# Side-chain edits in a nanobody against virulence-associated protein E

The site on virulence-associated protein E from Lachnospiraceae posed a problem of mixed chemistry. Charged target residues such as D20, E30 and R65 lay among nonpolar ones such as P18, F67 and A68, and loops offered backbone groups for hydrogen bonding. A binder had to cover the nonpolar surface without stranding the polar groups beside it.

The binder was a 119-residue nanobody (VHH), and a script edited the parent sequence, meaning the best design so far, to make each variant. All structures and outcomes came from computation, and none was confirmed by experiment. Numbering ran sequentially along each chain rather than by an antibody scheme.

Target sequence (possibly one domain of the protein): MPEDTKAGMIQAFLDSHPGDTVCSKQLYKEALNHAFDEPKQWEIREINEIMNQCVTGWNYFSNPRMFAGYGRQKGWERENARTEPATDSGNGTEKIP

Starting nanobody: QVKLQESGGGLVQPGESLTLSCAVSVRDISYYDFGWYRQAPGKQREMVASITVGGFPHYLDSVKGRFTVSRDNTKNTVKLQMNSLKPEDTAIYYCNALDVKRSDGPEYWGQGTQVTVSS

Edits always refer to the nanobody, whose binding loops are CDR1, CDR2 and CDR3.

## The target loop around P18

The first variant combined S30G in CDR1 with V53L in CDR2. S30 had only grazed target P18, while V53 rested against it. Note on S30G with V53L: predicted binding went down sharply. No reliable pose emerged, so there were no new contacts to read. Glycine may have loosened CDR1, or the longer leucine may have fitted poorly against the proline.

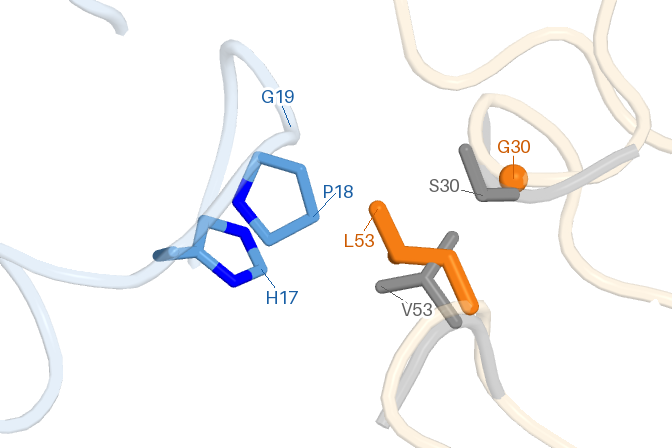
V53L and S30G near target H17, P18 and G19, with old side chains in gray, new ones in orange and target residues in blue. Each close-up shows one of several predicted models, with close polar atoms joined by dashes; the text follows the consensus of the predictions, so the two can differ.

V53I then changed the valine against target P18 on its own. Model output for V53I: greatly impaired binding to the target. Again the nanobody could not be placed with confidence. Isoleucine keeps valine's branching and adds just one carbon, which suggested that this spot had little spare room.

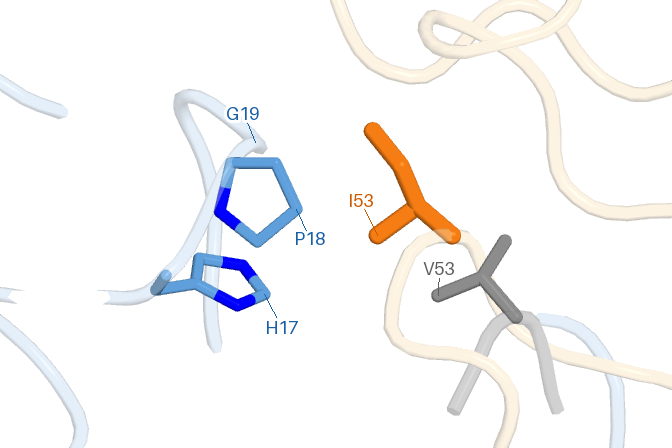
V53I beside target H17, P18 and G19.

The next variant paired T52H in CDR2 with V100K in CDR3. T52 had hydrogen-bonded to target E30, while V100 lay against target G19 and bonded backbone to backbone with target D20. Together the edits were expected to lower affinity for the target severely. With no trustworthy pose, the cause stayed open: histidine might not have reproduced the short hydroxyl's bond, or lysine might have brought charge into a nonpolar spot.

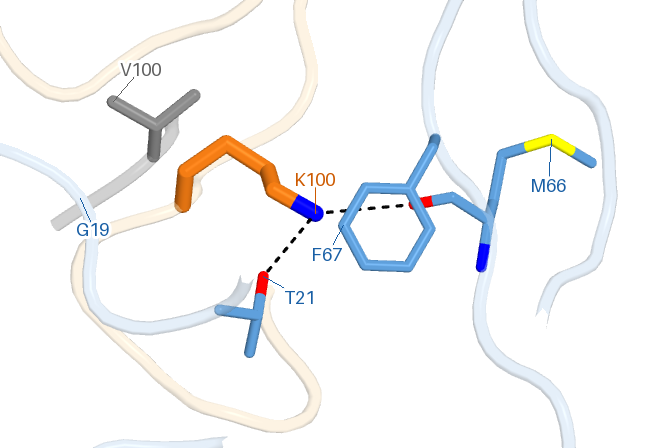
V100K with target G19, T21, M66 and F67.

S50A in CDR2 came with V100F. S50 had touched target A68 and hydrogen-bonded to the backbone of target G69, and V100 sat at target G19 and D20. Note on this pair: predicted binding went down. In a shifted pose, A50 kept the A68 contact but had no hydroxyl for G69, while F100 reached target F67 and gave up the valine's contacts. Binder D33 gained a bond to the target A68 backbone. The lost hydrogen bonds may have outweighed these gains.

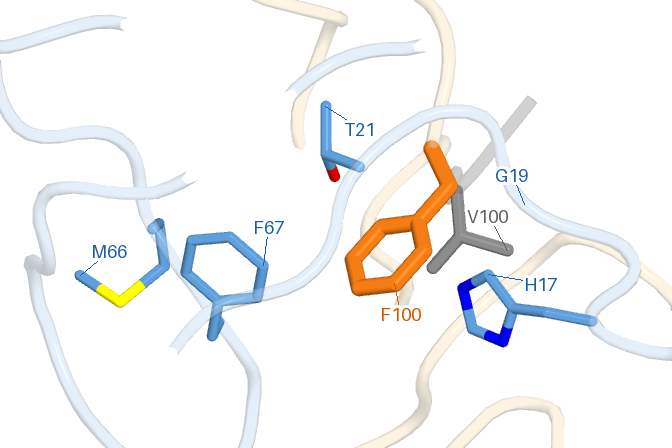
V100F with target H17, G19, T21, M66 and F67.

## CDR2 and the target helices

G54N added a side chain in CDR2 where glycine had made no lasting target contact. Model output for G54N: greatly improved binding to the target. N54 lay against target F13 and hydrogen-bonded to target H17 and E30. An amide can both donate and accept hydrogen bonds, which probably let it bridge the target's loop and helix. This variant became the parent sequence.

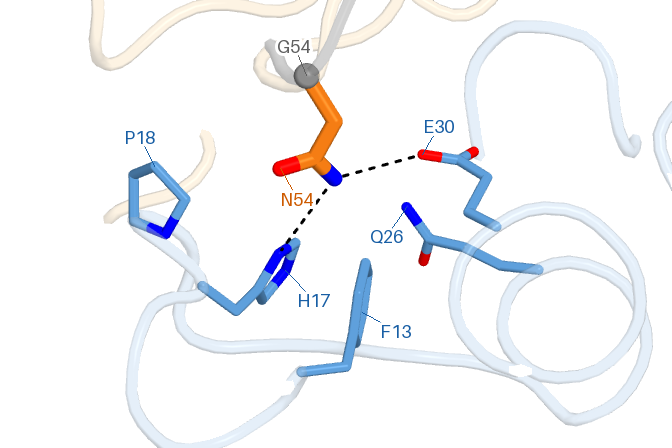
G54N among target F13, H17, P18, Q26 and E30.

T52A was tried with D99Y in CDR3. T52 had bonded to target E30, and D99 had no stable partner on the target. The pair was expected to lower affinity. A52 lost the E30 bond, and the pose moved. Y99 and binder R102 bonded to target R65 through their backbones, but binder N54 left target F13 and H17 for P18. Losing the threonine hydroxyl may have unsettled CDR2, although the tyrosine could also have driven the shift.

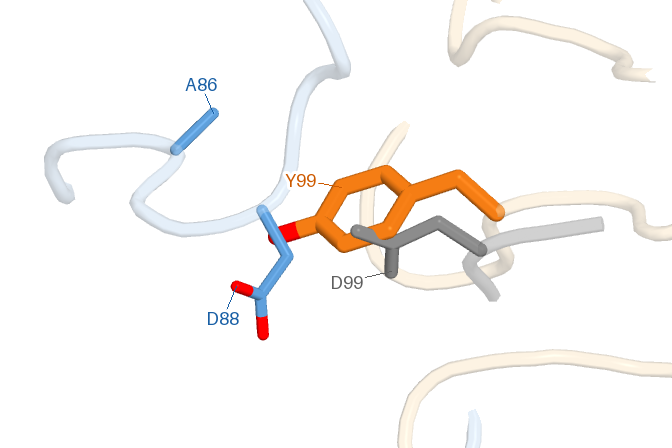
D99Y with target A86 and D88.

N54F was combined with D104E in CDR3. N54 had contacted target F13, H17 and E30, while D104 only brushed target R65. Note on N54F with D104E: predicted binding went down steeply. F54 touched target F13, H17 and P18 without hydrogen-bonding, and E104 leaned on R65. The pose shifted, and binder S103 lost its backbone bond to R65. Nonpolar contact seemed a poor replacement for the amide's bonds, though D104E could have contributed.

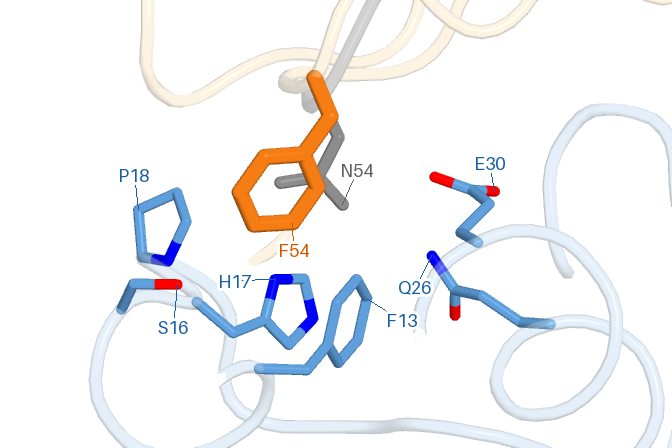
N54F among target F13, S16, H17, P18, Q26 and E30.

F56L replaced the CDR2 ring that lay across target K29, E30 and A35. Model output for F56L: strongly impaired binding to the target. Leucine touched the same residues, so the contacts alone did not explain the drop. A flat aromatic face may have covered the hydrocarbon portions of K29 and E30 better.

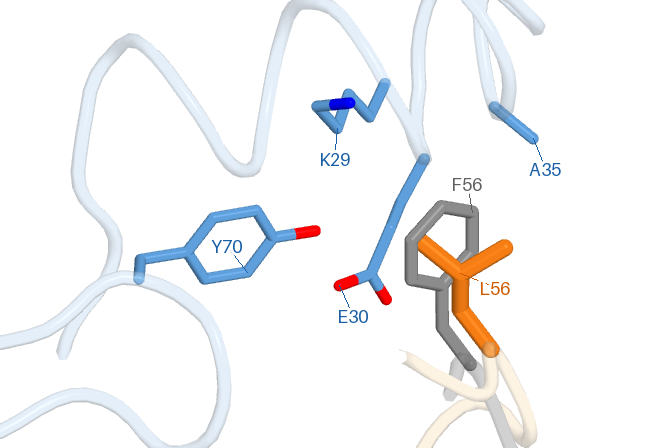
F56L against target K29, E30, A35 and Y70.

F56V put a still smaller side chain in place of that ring on target K29, E30 and A35. F56V in the binder was expected to lower affinity greatly. Valine reached only E30. Taken with leucine, this suggested that the position needed phenylalanine's size or shape as well as its hydrophobicity.

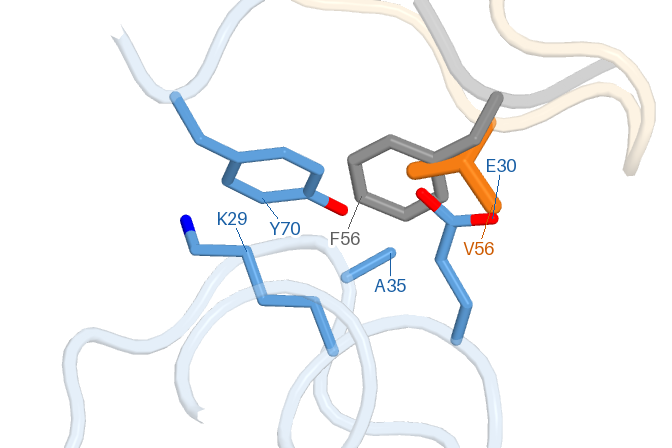
F56V with target K29, E30, A35 and Y70.

## CDR3 and the target strand at R65

H58N in CDR2 was paired with V100M. H58 had touched target G69 and Y70, and V100 had met target G19 and D20. Note on H58N with V100M: predicted binding went up substantially. N58 kept only G69. In a shifted pose, M100 retained the backbone bond to D20, added backbone bonding to target T21, and rested against target R65 and F67. Binder L98 gained target F67 and A68, and binder D33 bonded to the A68 backbone. Binder Y31 left target P18, and binder K101 lost its salt bridge to D20.

Flexible methionine may have fitted along the strand while letting the backbones pair, but neither edit was tested alone. Both passed into the new parent sequence.

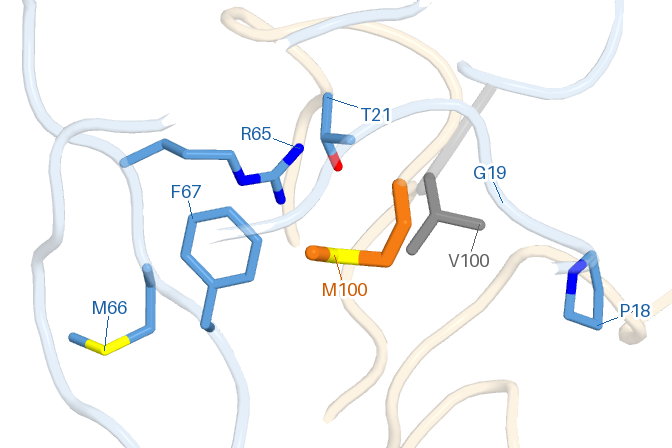
V100M with target P18, G19, T21, R65, M66 and F67.

Y32F removed the hydroxyl from a CDR1 residue that had no persistent target contact. Model output for Y32F: essentially unaltered binding to the target. F32 likewise stayed clear of the target, so the hydroxyl probably mattered little there. The parent sequence was retained.

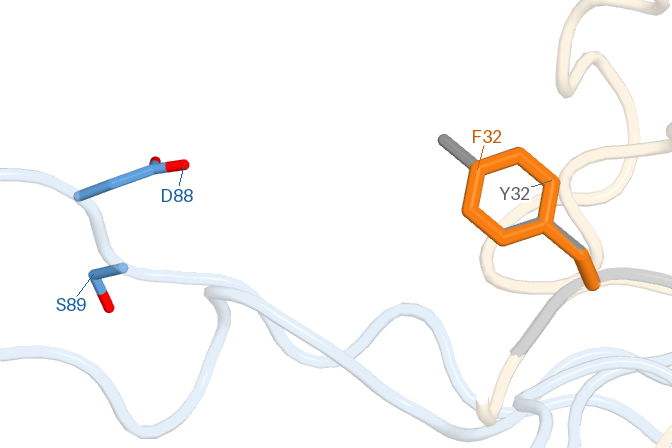
Y32F with target D88 and S89.

N54S came with P106T in CDR3. N54 had touched target F13 and bonded to target H17 and E30, whereas P106 made no regular contact. These edits were expected to lower affinity. S54 kept F13 and E30 but lost H17, and T106 found no partner. As the pose moved, binder M100 lost its bonds to target T21, and binder D99 lost a backbone bond to target R65. Serine may have been too short to bridge, or removing proline may have relaxed CDR3.

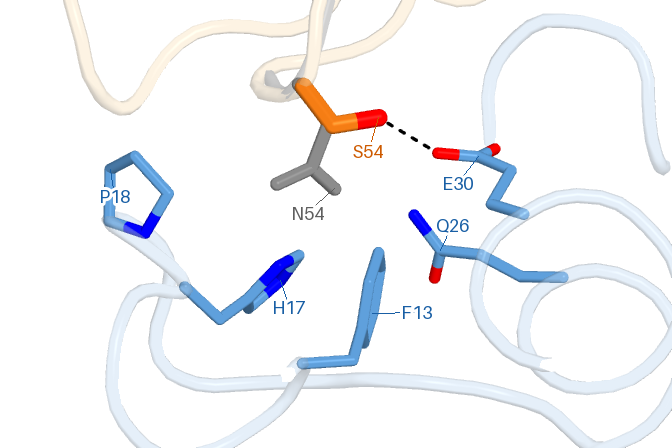
N54S among target F13, H17, P18, Q26 and E30.

## The target loop at A68 and G69

D33M in CDR1 was combined with D99N. D33 had touched target A68 and hydrogen-bonded to its backbone, and the backbone of D99 had bonded to target R65. Note on D33M with D99N: predicted binding went down sharply. The complex had no dependable pose. Methionine could not replace the carboxylate's hydrogen bond, a plausible cause, although D99N also removed a charge.

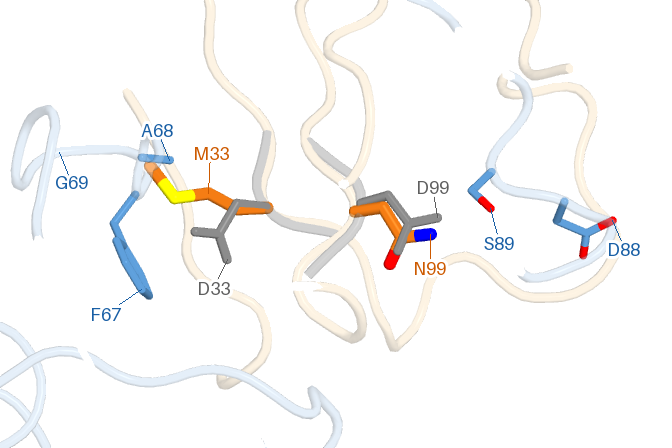
D33M and D99N, laid onto the parent sequence's pose, with target F67, A68, G69, D88 and S89.

S50Y enlarged the serine that touched target A68 and bonded to the target G69 backbone. Model output for S50Y: severely impaired binding to the target. Y50 contacted target A68, G69 and Y70 but lacked the hydrogen bond. Binder K101 regained its salt bridge to target D20, while binder N58 left G69 and CDR3 lost backbone bonds at target R65 and T21. The ring probably pushed the nanobody out of register. As with alanine, the bond from a short hydroxyl was missing.

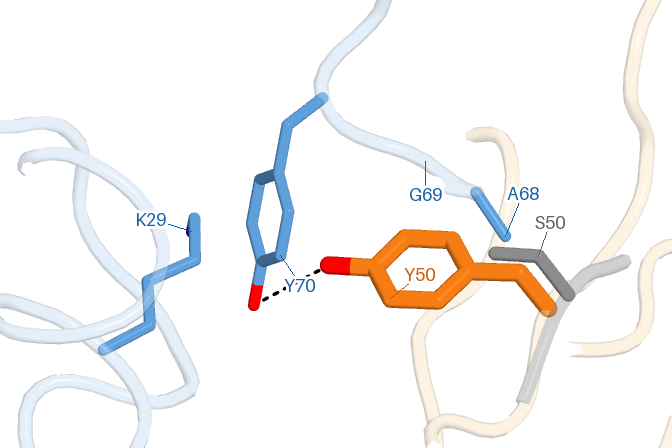
S50Y against target K29, A68, G69 and Y70.

## CDR3 between target D20 and E77

S103R replaced a CDR3 serine that touched target F61 and bonded to target E77 through both backbone and side chain. S103R in the binder was expected to leave affinity about intact. R103 kept F61 and the backbone bond, and formed a salt bridge with E77. The cost of desolvating and ordering a long charged side chain may have cancelled that gain. The edit was not carried forward.

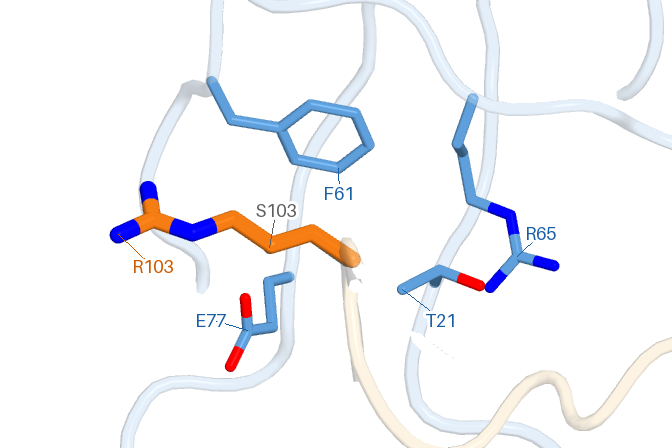
S103R with target T21, F61, R65 and E77.

R27K in CDR1 was paired with M100Y. R27 had skimmed target D88, while M100 bonded to target D20 and T21 and lay against target R65 and F67. Note on R27K with M100Y: predicted binding went down steeply. K27 had no consistent contact. Y100 kept the D20 bond but turned to target P18 and G19, leaving T21, R65 and F67. The shifted pose gained a salt bridge from binder D104 to target R82, but broke the bonds from binder D33 to target A68 and binder T52 to target E30. The rigid ring was the likelier cause, though it was not isolated.

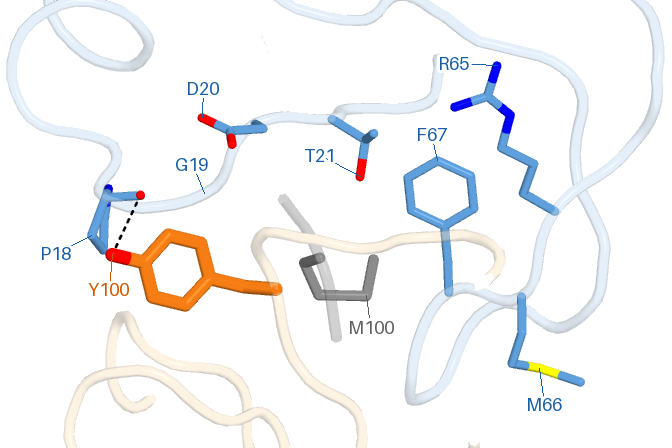
M100Y with target P18, G19, D20, T21, R65, M66 and F67.

## The whole interface

The best design carried G54N, H58N and V100M. Its modelled interface was confident, and it was predicted to bind far better than the starting nanobody.

Best sequence: QVKLQESGGGLVQPGESLTLSCAVSVRDISYYDFGWYRQAPGKQREMVASITVNGFPNYLDSVKGRFTVSRDNTKNTVKLQMNSLKPEDTAIYYCNALDMKRSDGPEYWGQGTQVTVSS

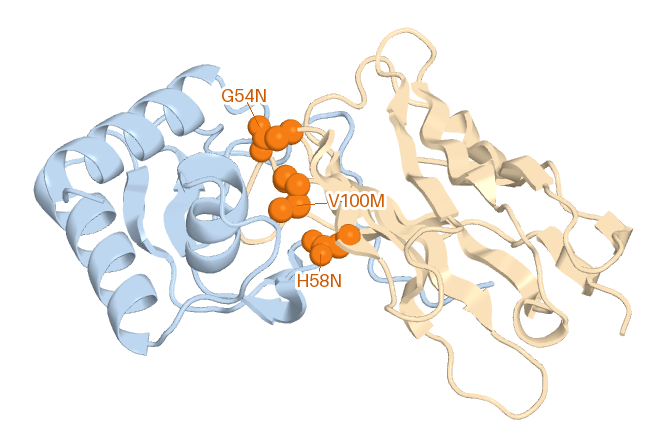
The whole final complex, with the target in pale blue, the binder in pale orange and side chains that differ from the start as orange spheres.

In CDR2, the predictions favored compact valine at 53 against target P18, asparagine at 54 between target H17 and E30, and phenylalanine at 56 across target K29, E30 and A35. They also favored keeping short hydrogen-bonding side chains: binder S50 for the target G69 backbone and, on evidence from paired edits only, binder T52 for target E30 and binder D33 for the target A68 backbone.

In CDR3, they favored backbone bonds to target D20, T21 and R65, with binder L98 and flexible M100 covering target F67. Methionine's benefit was seen only alongside N58. Binder positions 32 and 103 tolerated the edits tried.

The predictions argued against extra bulk at binder positions 50 and 53, smaller aliphatic residues at 56 and, less certainly, aromatic rings at 54 and 100. Added salt bridges brought no predicted advantage by themselves, and close fit with satisfied hydrogen bonds appeared to matter more.